# Fitting a minibinder to a B12-binding domain

The surface covered by this 70-residue minibinder centres on a helix with exposed hydrophobic side chains. A polar loop leads into the helix, arginines cluster at its far end, and a strand runs alongside. It belongs to the B12-binding domain of the uncharacterized 20.5 kDa protein from the bchF-crtJ intergenic region of Rhodobacter capsulatus.

Target sequence: GATVLLIVPPGEQHTLGALIVAMELRRRGVSVRIVFAPGLSDLSRLMATTRFDAALITVGSMDRVEICAKLVKTLSSLTKGRMRVAIGGAIVSQRAEALARTGADLVTNDLSLVISEFSLV

Starting binder: GLSKEAKEKIEELRSIWKKGHPNVLDIVDNLASEIIEEYAKSEEERQEIIDELLKVFEEEGILDKIPYYN

All structures and binding effects described here are computed, not measured. Each mutant is made from the current lead, the best design so far, and compared with it. Residues belong to the binder unless identified as the target's.

## 1. L63D/Y68F

Introduced into the binder, L63D/Y68F gives a predicted affinity that is essentially conserved. In the binder's C-terminal loop, L63 lies against target I20, M23, E24 and R27, whereas D63 only grazes target I20. F68 keeps the tyrosine's contact with target V21 and also reaches target G17, T58, G89 and A90. Loss and gain may cancel. Neither edit is kept.

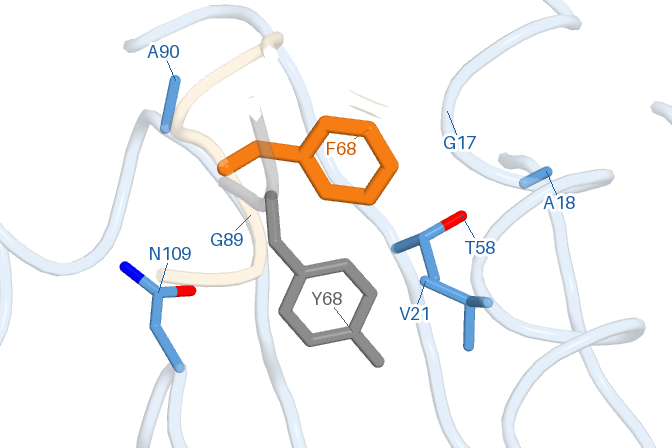
Y68F near target V21, T58 and G89, with the old binder laid onto the new pose, the old side chain gray, the new one orange and target residues blue. Dashes in these pictures mark polar contacts in a single prediction; the text counts only contacts that most of the models share.

## 2. E58W/Y69L

Grafting E58W/Y69L onto the current lead loosens its modelled grip on the target. In helix 3, W58 replaces a salt bridge to target R27 with packing against target M23 and R27. Loop residue 69 leaves target V21 and G89 for target I20, while L63 and I66 also lose contacts. Either edit could be responsible, and both are dropped.

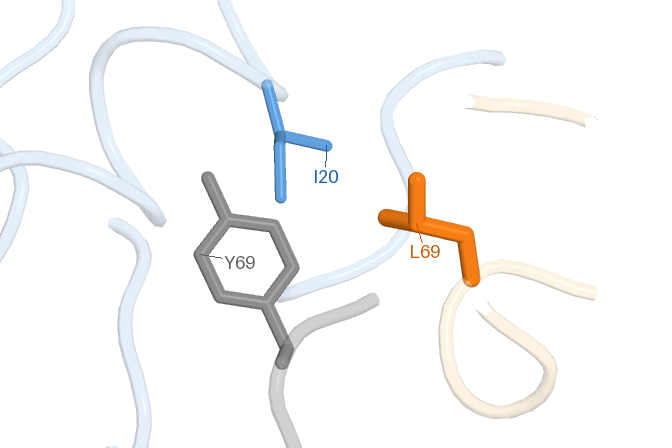
Y69L beside target I20, with the old binder laid onto the new pose.

## 3. L25Y/Y69S

In a word, the prediction for L25Y/Y69S is neutral. Position 25, in helix 2, only brushes target L16 with either side chain. S69 gives up the ring's contacts with target V21 and G89, but neighbouring N70 gains a hydrogen bond to target N109, which may compensate. The starting design remains the lead.

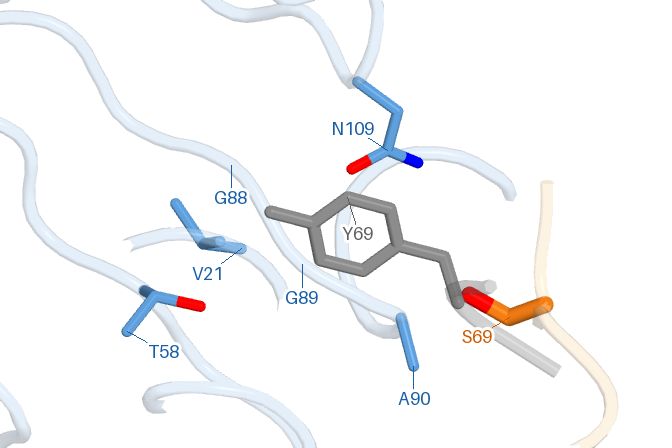
Y69S with target V21, T58, G89 and N109.

## 4. E37Y/L54M

If the binder undergoes E37Y/L54M, its complex with the target is expected to form far more readily. E37, in helix 2, has no stable partner, whereas Y37 rests on target T15 and F36 and hydrogen-bonds to the backbone of target E12. In helix 3, M54 retains target M23 and R26 while exchanging target L19 and A22 for I34 on the target's strand.

The aromatic ring plausibly extends the interface, and flexible methionine may fit well between helix and strand, but their contributions cannot be separated. Both edits are carried forward.

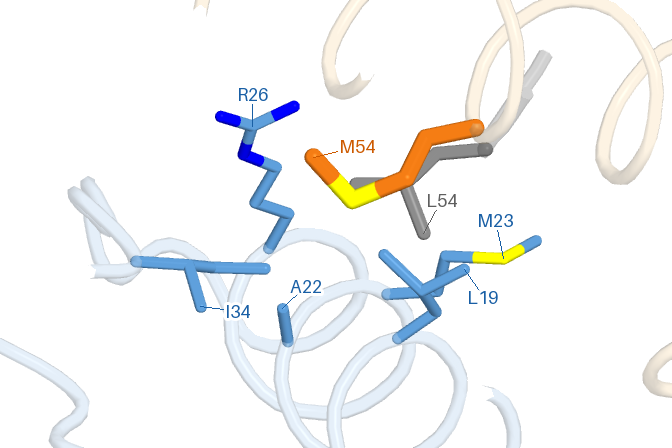
L54M among target L19, A22, M23, R26 and I34.

## 5. A32S/S33H/Y68K

Relative to the current lead, A32S/S33H/Y68K seems to leave predicted complex formation unaffected. Position 32 stays marginal. H33 trades some of serine's hydrogen bonding with target T15 for contact with target Q13, and K68 abandons the tyrosine's position against target I20 and E24. That ring therefore appears dispensable here. The lead is unchanged.

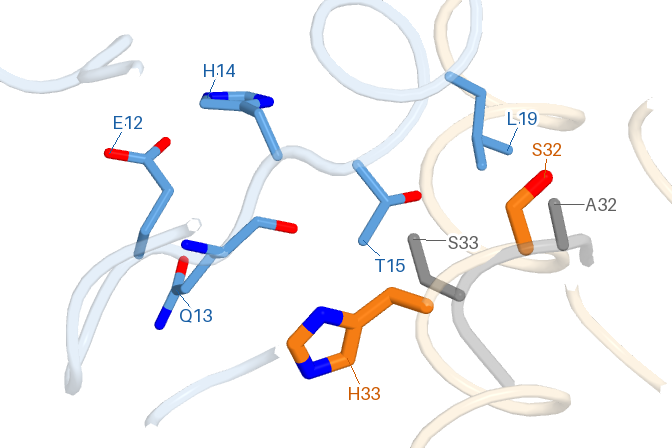
S33H and A32S near target Q13, T15 and L19.

## 6. D29F/Y68R

Introduced into the current lead, D29F/Y68R produces a large loss in computed binding. In helix 2, D29 hydrogen-bonds to target H14 and the backbone of target T15 and L16, while Y68 meets target I20 and E24. The mutant cannot be placed reliably, so its contacts are unknown.

The first turn of a helix exposes backbone NH groups, which aspartate can satisfy and phenylalanine cannot. Since mutant 5 tolerates a positive charge at 68, D29F is the likelier cause. Neither edit is kept.

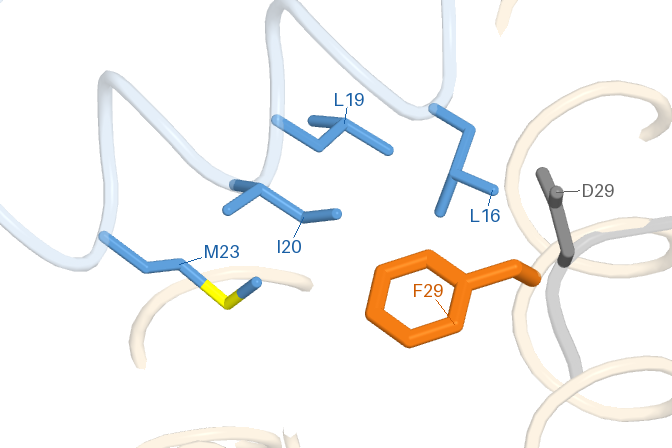
D29F with target L16, L19, I20 and M23, the old binder laid onto the new pose.

## 7. I36F/F57W

In the binder, I36F/F57W gives a predicted affinity that is severely compromised. In the lead, I36 of helix 2 touches target T15, L19 and F36, and F57 of helix 3 covers target L16, L19 and M23. No dependable arrangement emerges for the mutant. Both edits enlarge side chains already in contact, so crowding is a reasonable guess. The lead stands.

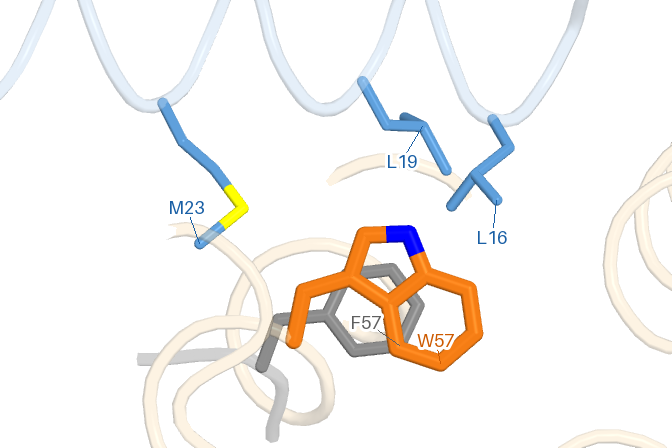
F57W with target L16, L19 and M23.

## 8. S33H/Q47K

Grafting S33H/Q47K onto the current lead loosens its predicted grip. Q47, in helix 3, hydrogen-bonds to target R33 and the backbone of target I34. K47 loses these bonds and brings a positive charge near that arginine. Binder H33 bonds to target Q13 and T15. Because S33H also occurs in the neutral mutant 5, lysine is the stronger suspect. Both edits are discarded.

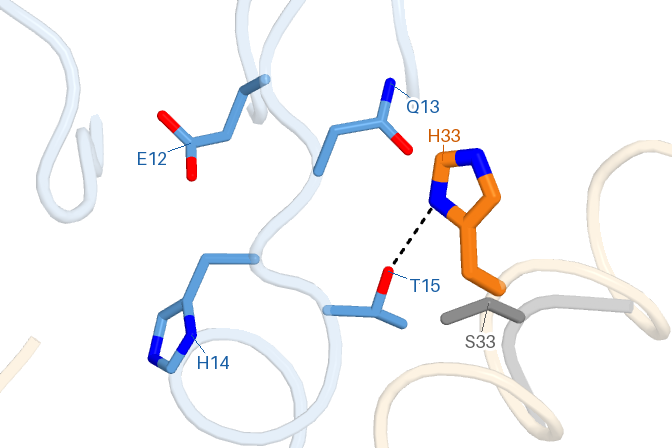
S33H beside target E12, Q13, H14 and T15.

## 9. L25I/M54Y

Summed up briefly, the computed outcome of L25I/M54Y is far worse. Position 25 remains peripheral. Y54 keeps methionine's partners, target M23, R26 and I34, and adds target L19 and A22. Elsewhere, however, D29 loses its hydrogen bond to target H14, and S33 loses part of its hold on target T15. The bulky ring may gain local contact at the expense of the fit of helix 2. The lead is retained.

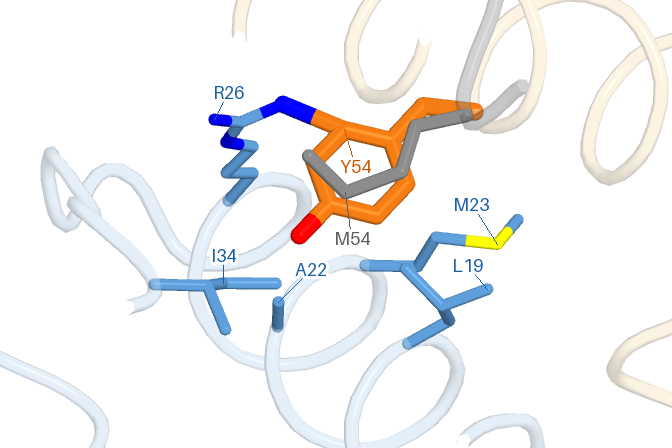
M54Y among target L19, A22, M23, R26 and I34.

## 10. D29T/I50Y/E58Y

If the binder undergoes D29T/I50Y/E58Y, the complex is predicted to form far less readily. The edits replace the aspartate at the start of the target helix, an isoleucine lying on target I34 and F36, and a glutamate that skims target M23. The new geometry is too uncertain to interpret. Lost hydrogen bonds at 29 or excess bulk at 50 could each contribute. None of the edits is kept.

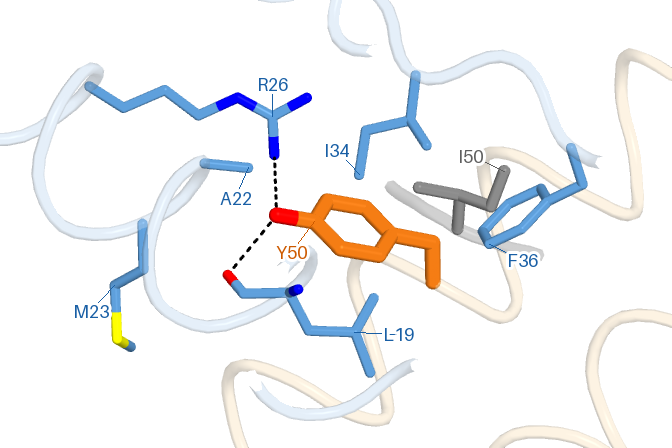
I50Y with target L19, M23, I34 and F36.

## 11. D29I/Y37Q/I62M

Relative to the current lead, D29I/Y37Q/I62M seems to strongly disfavor complex formation in the model. There is no trustworthy bound structure to inspect. Isoleucine cannot reproduce the side-chain hydrogen bonds of D29, and glutamine lacks the ring that Y37 lays on target T15 and F36. Replacing loop residue I62, which contacts target M23, may also matter. The lead is unchanged.

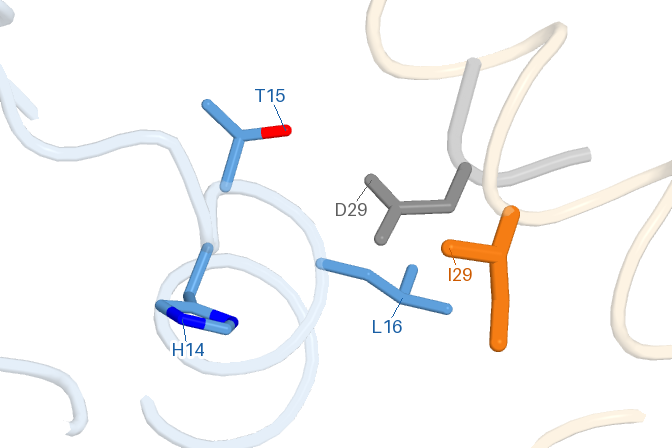
D29I beside target H14, T15 and L16.

## 12. S33T/D51E

Introduced into the current lead, S33T/D51E produces a gain in predicted binding. T33 preserves serine's hydrogen bonds with target T15, and E51, in helix 3, preserves the salt bridge to target R26. L53 newly meets target L19, but the contacts otherwise explain little. Glutamate's greater helix propensity may help. Both edits are carried forward.

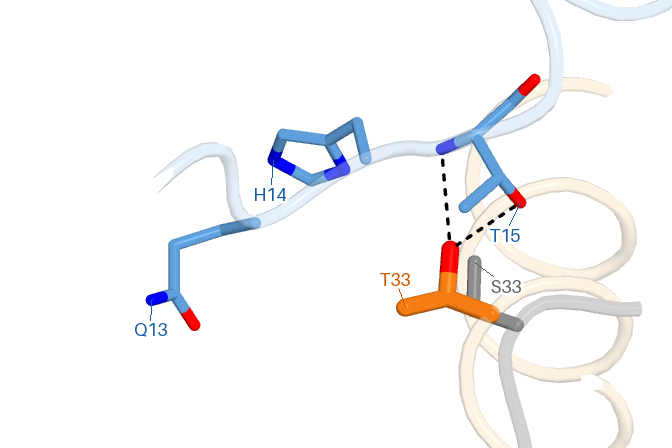
S33T beside target Q13, H14 and T15.

## 13. D29N/F57I/L63D

Introduced into the binder, D29N/F57I/L63D gives a computed affinity that is slightly improved. N29 loses the bond to target H14, but keeps those to the backbone of target T15 and L16 and adds the backbone of target Q13. This suggests that hydrogen-bonding geometry matters more here than charge.

The smaller I57 still covers target L16, L19 and M23. D63 stays against target I20 and M23 and turns leucine's contact with target R27 into a salt bridge, one not seen in mutant 1. T33 loses some contact with target T15. No single edit can be credited, and all three enter the lead.

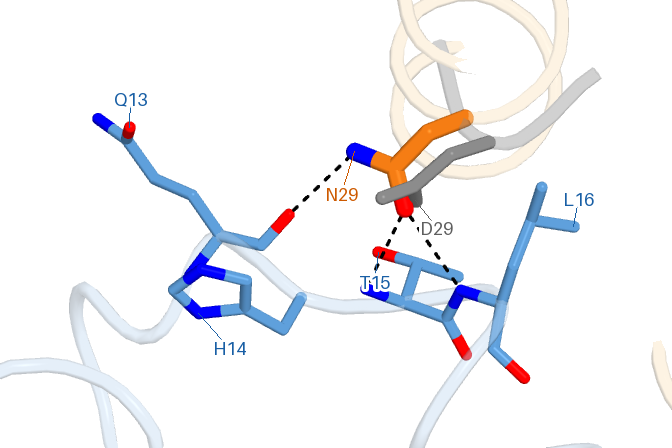
D29N with target Q13, H14, T15 and L16.

## 14. V24A/I50V

Grafting V24A/I50V onto the current lead leaves its modelled grip about the same. Position 24, in helix 2, makes no lasting contact in either form. V50 keeps target I34 and F36 and adds target L19, so a slightly smaller branched side chain seems sufficient. D63 loses its salt bridge to target R27 without an evident net cost. Neither edit is adopted.

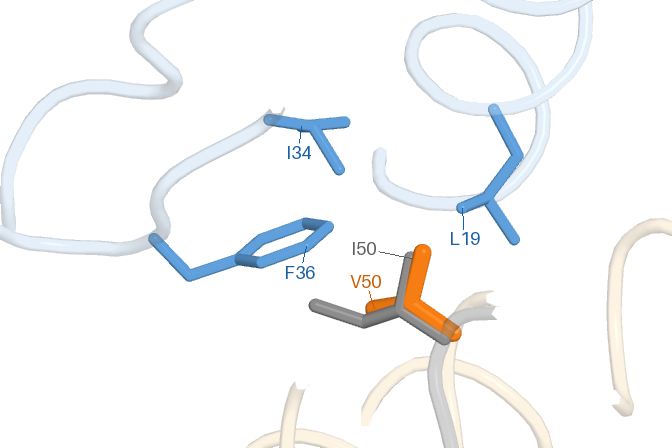
I50V with target L19, I34 and F36.

## 15. I66V/Y69D

In a word, the prediction for I66V/Y69D is worse. In this lead, Y69 nestles among target V21, T58, G88, G89, N109 and L111, hydrogen-bonding to that threonine. D69 instead touches target H14 and makes a backbone hydrogen bond with target A90. V66 keeps target I20 but loses target L16, and I57 loses target L16 and L19. Reduced hydrophobic coverage is a plausible cause. Both edits are dropped.

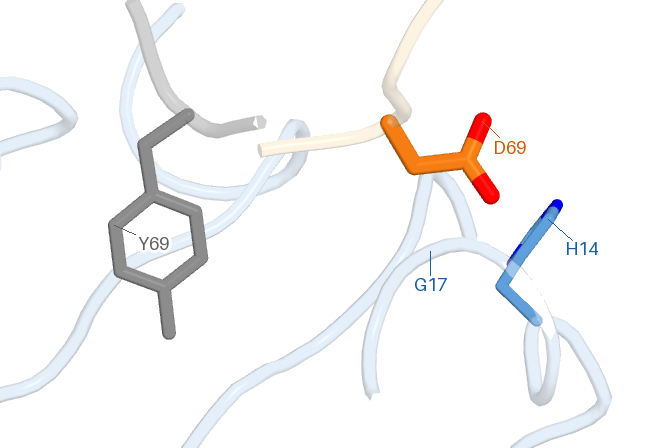
Y69D near target H14 and G17, with the old binder laid onto the new pose.

## The resulting design

The best design overall is mutant 13, which carries D29N/S33T/E37Y/D51E/L54M/F57I/L63D and is predicted to bind far better than the start.

Final sequence: GLSKEAKEKIEELRSIWKKGHPNVLDIVNNLATEIIYEYAKSEEERQEIIEELMKVIEEEGIDDKIPYYN

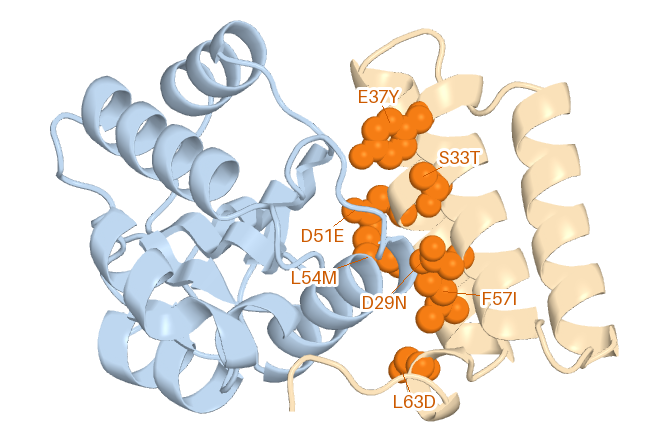
The whole final complex, with the target pale blue, the binder pale orange and side chains that differ from the start as orange spheres.

## What this target wants from a binder

The predictions favor a hydrophobic centre with polar anchors around it. At the start of the target helix, they favor asparagine or aspartate at binder position 29, supported by a hydrogen-bonding residue such as threonine at 33. Across the target's helix and strand, they favor I36, Y37, isoleucine or valine at 50, M54, and isoleucine or phenylalanine at 57.

At the rim, Q47 suits target R33 and the strand backbone, and E51 pairs with target R26. In the binder's loop, position 63 accepts leucine or aspartate, while I66 and Y69 are best retained, although an early mutant tolerates serine at 69.

The changes to avoid, each inferred from combined edits, are phenylalanine, isoleucine or threonine at 29, a positive charge at 47, and added aromatic bulk at 36, 50, 54 or 57.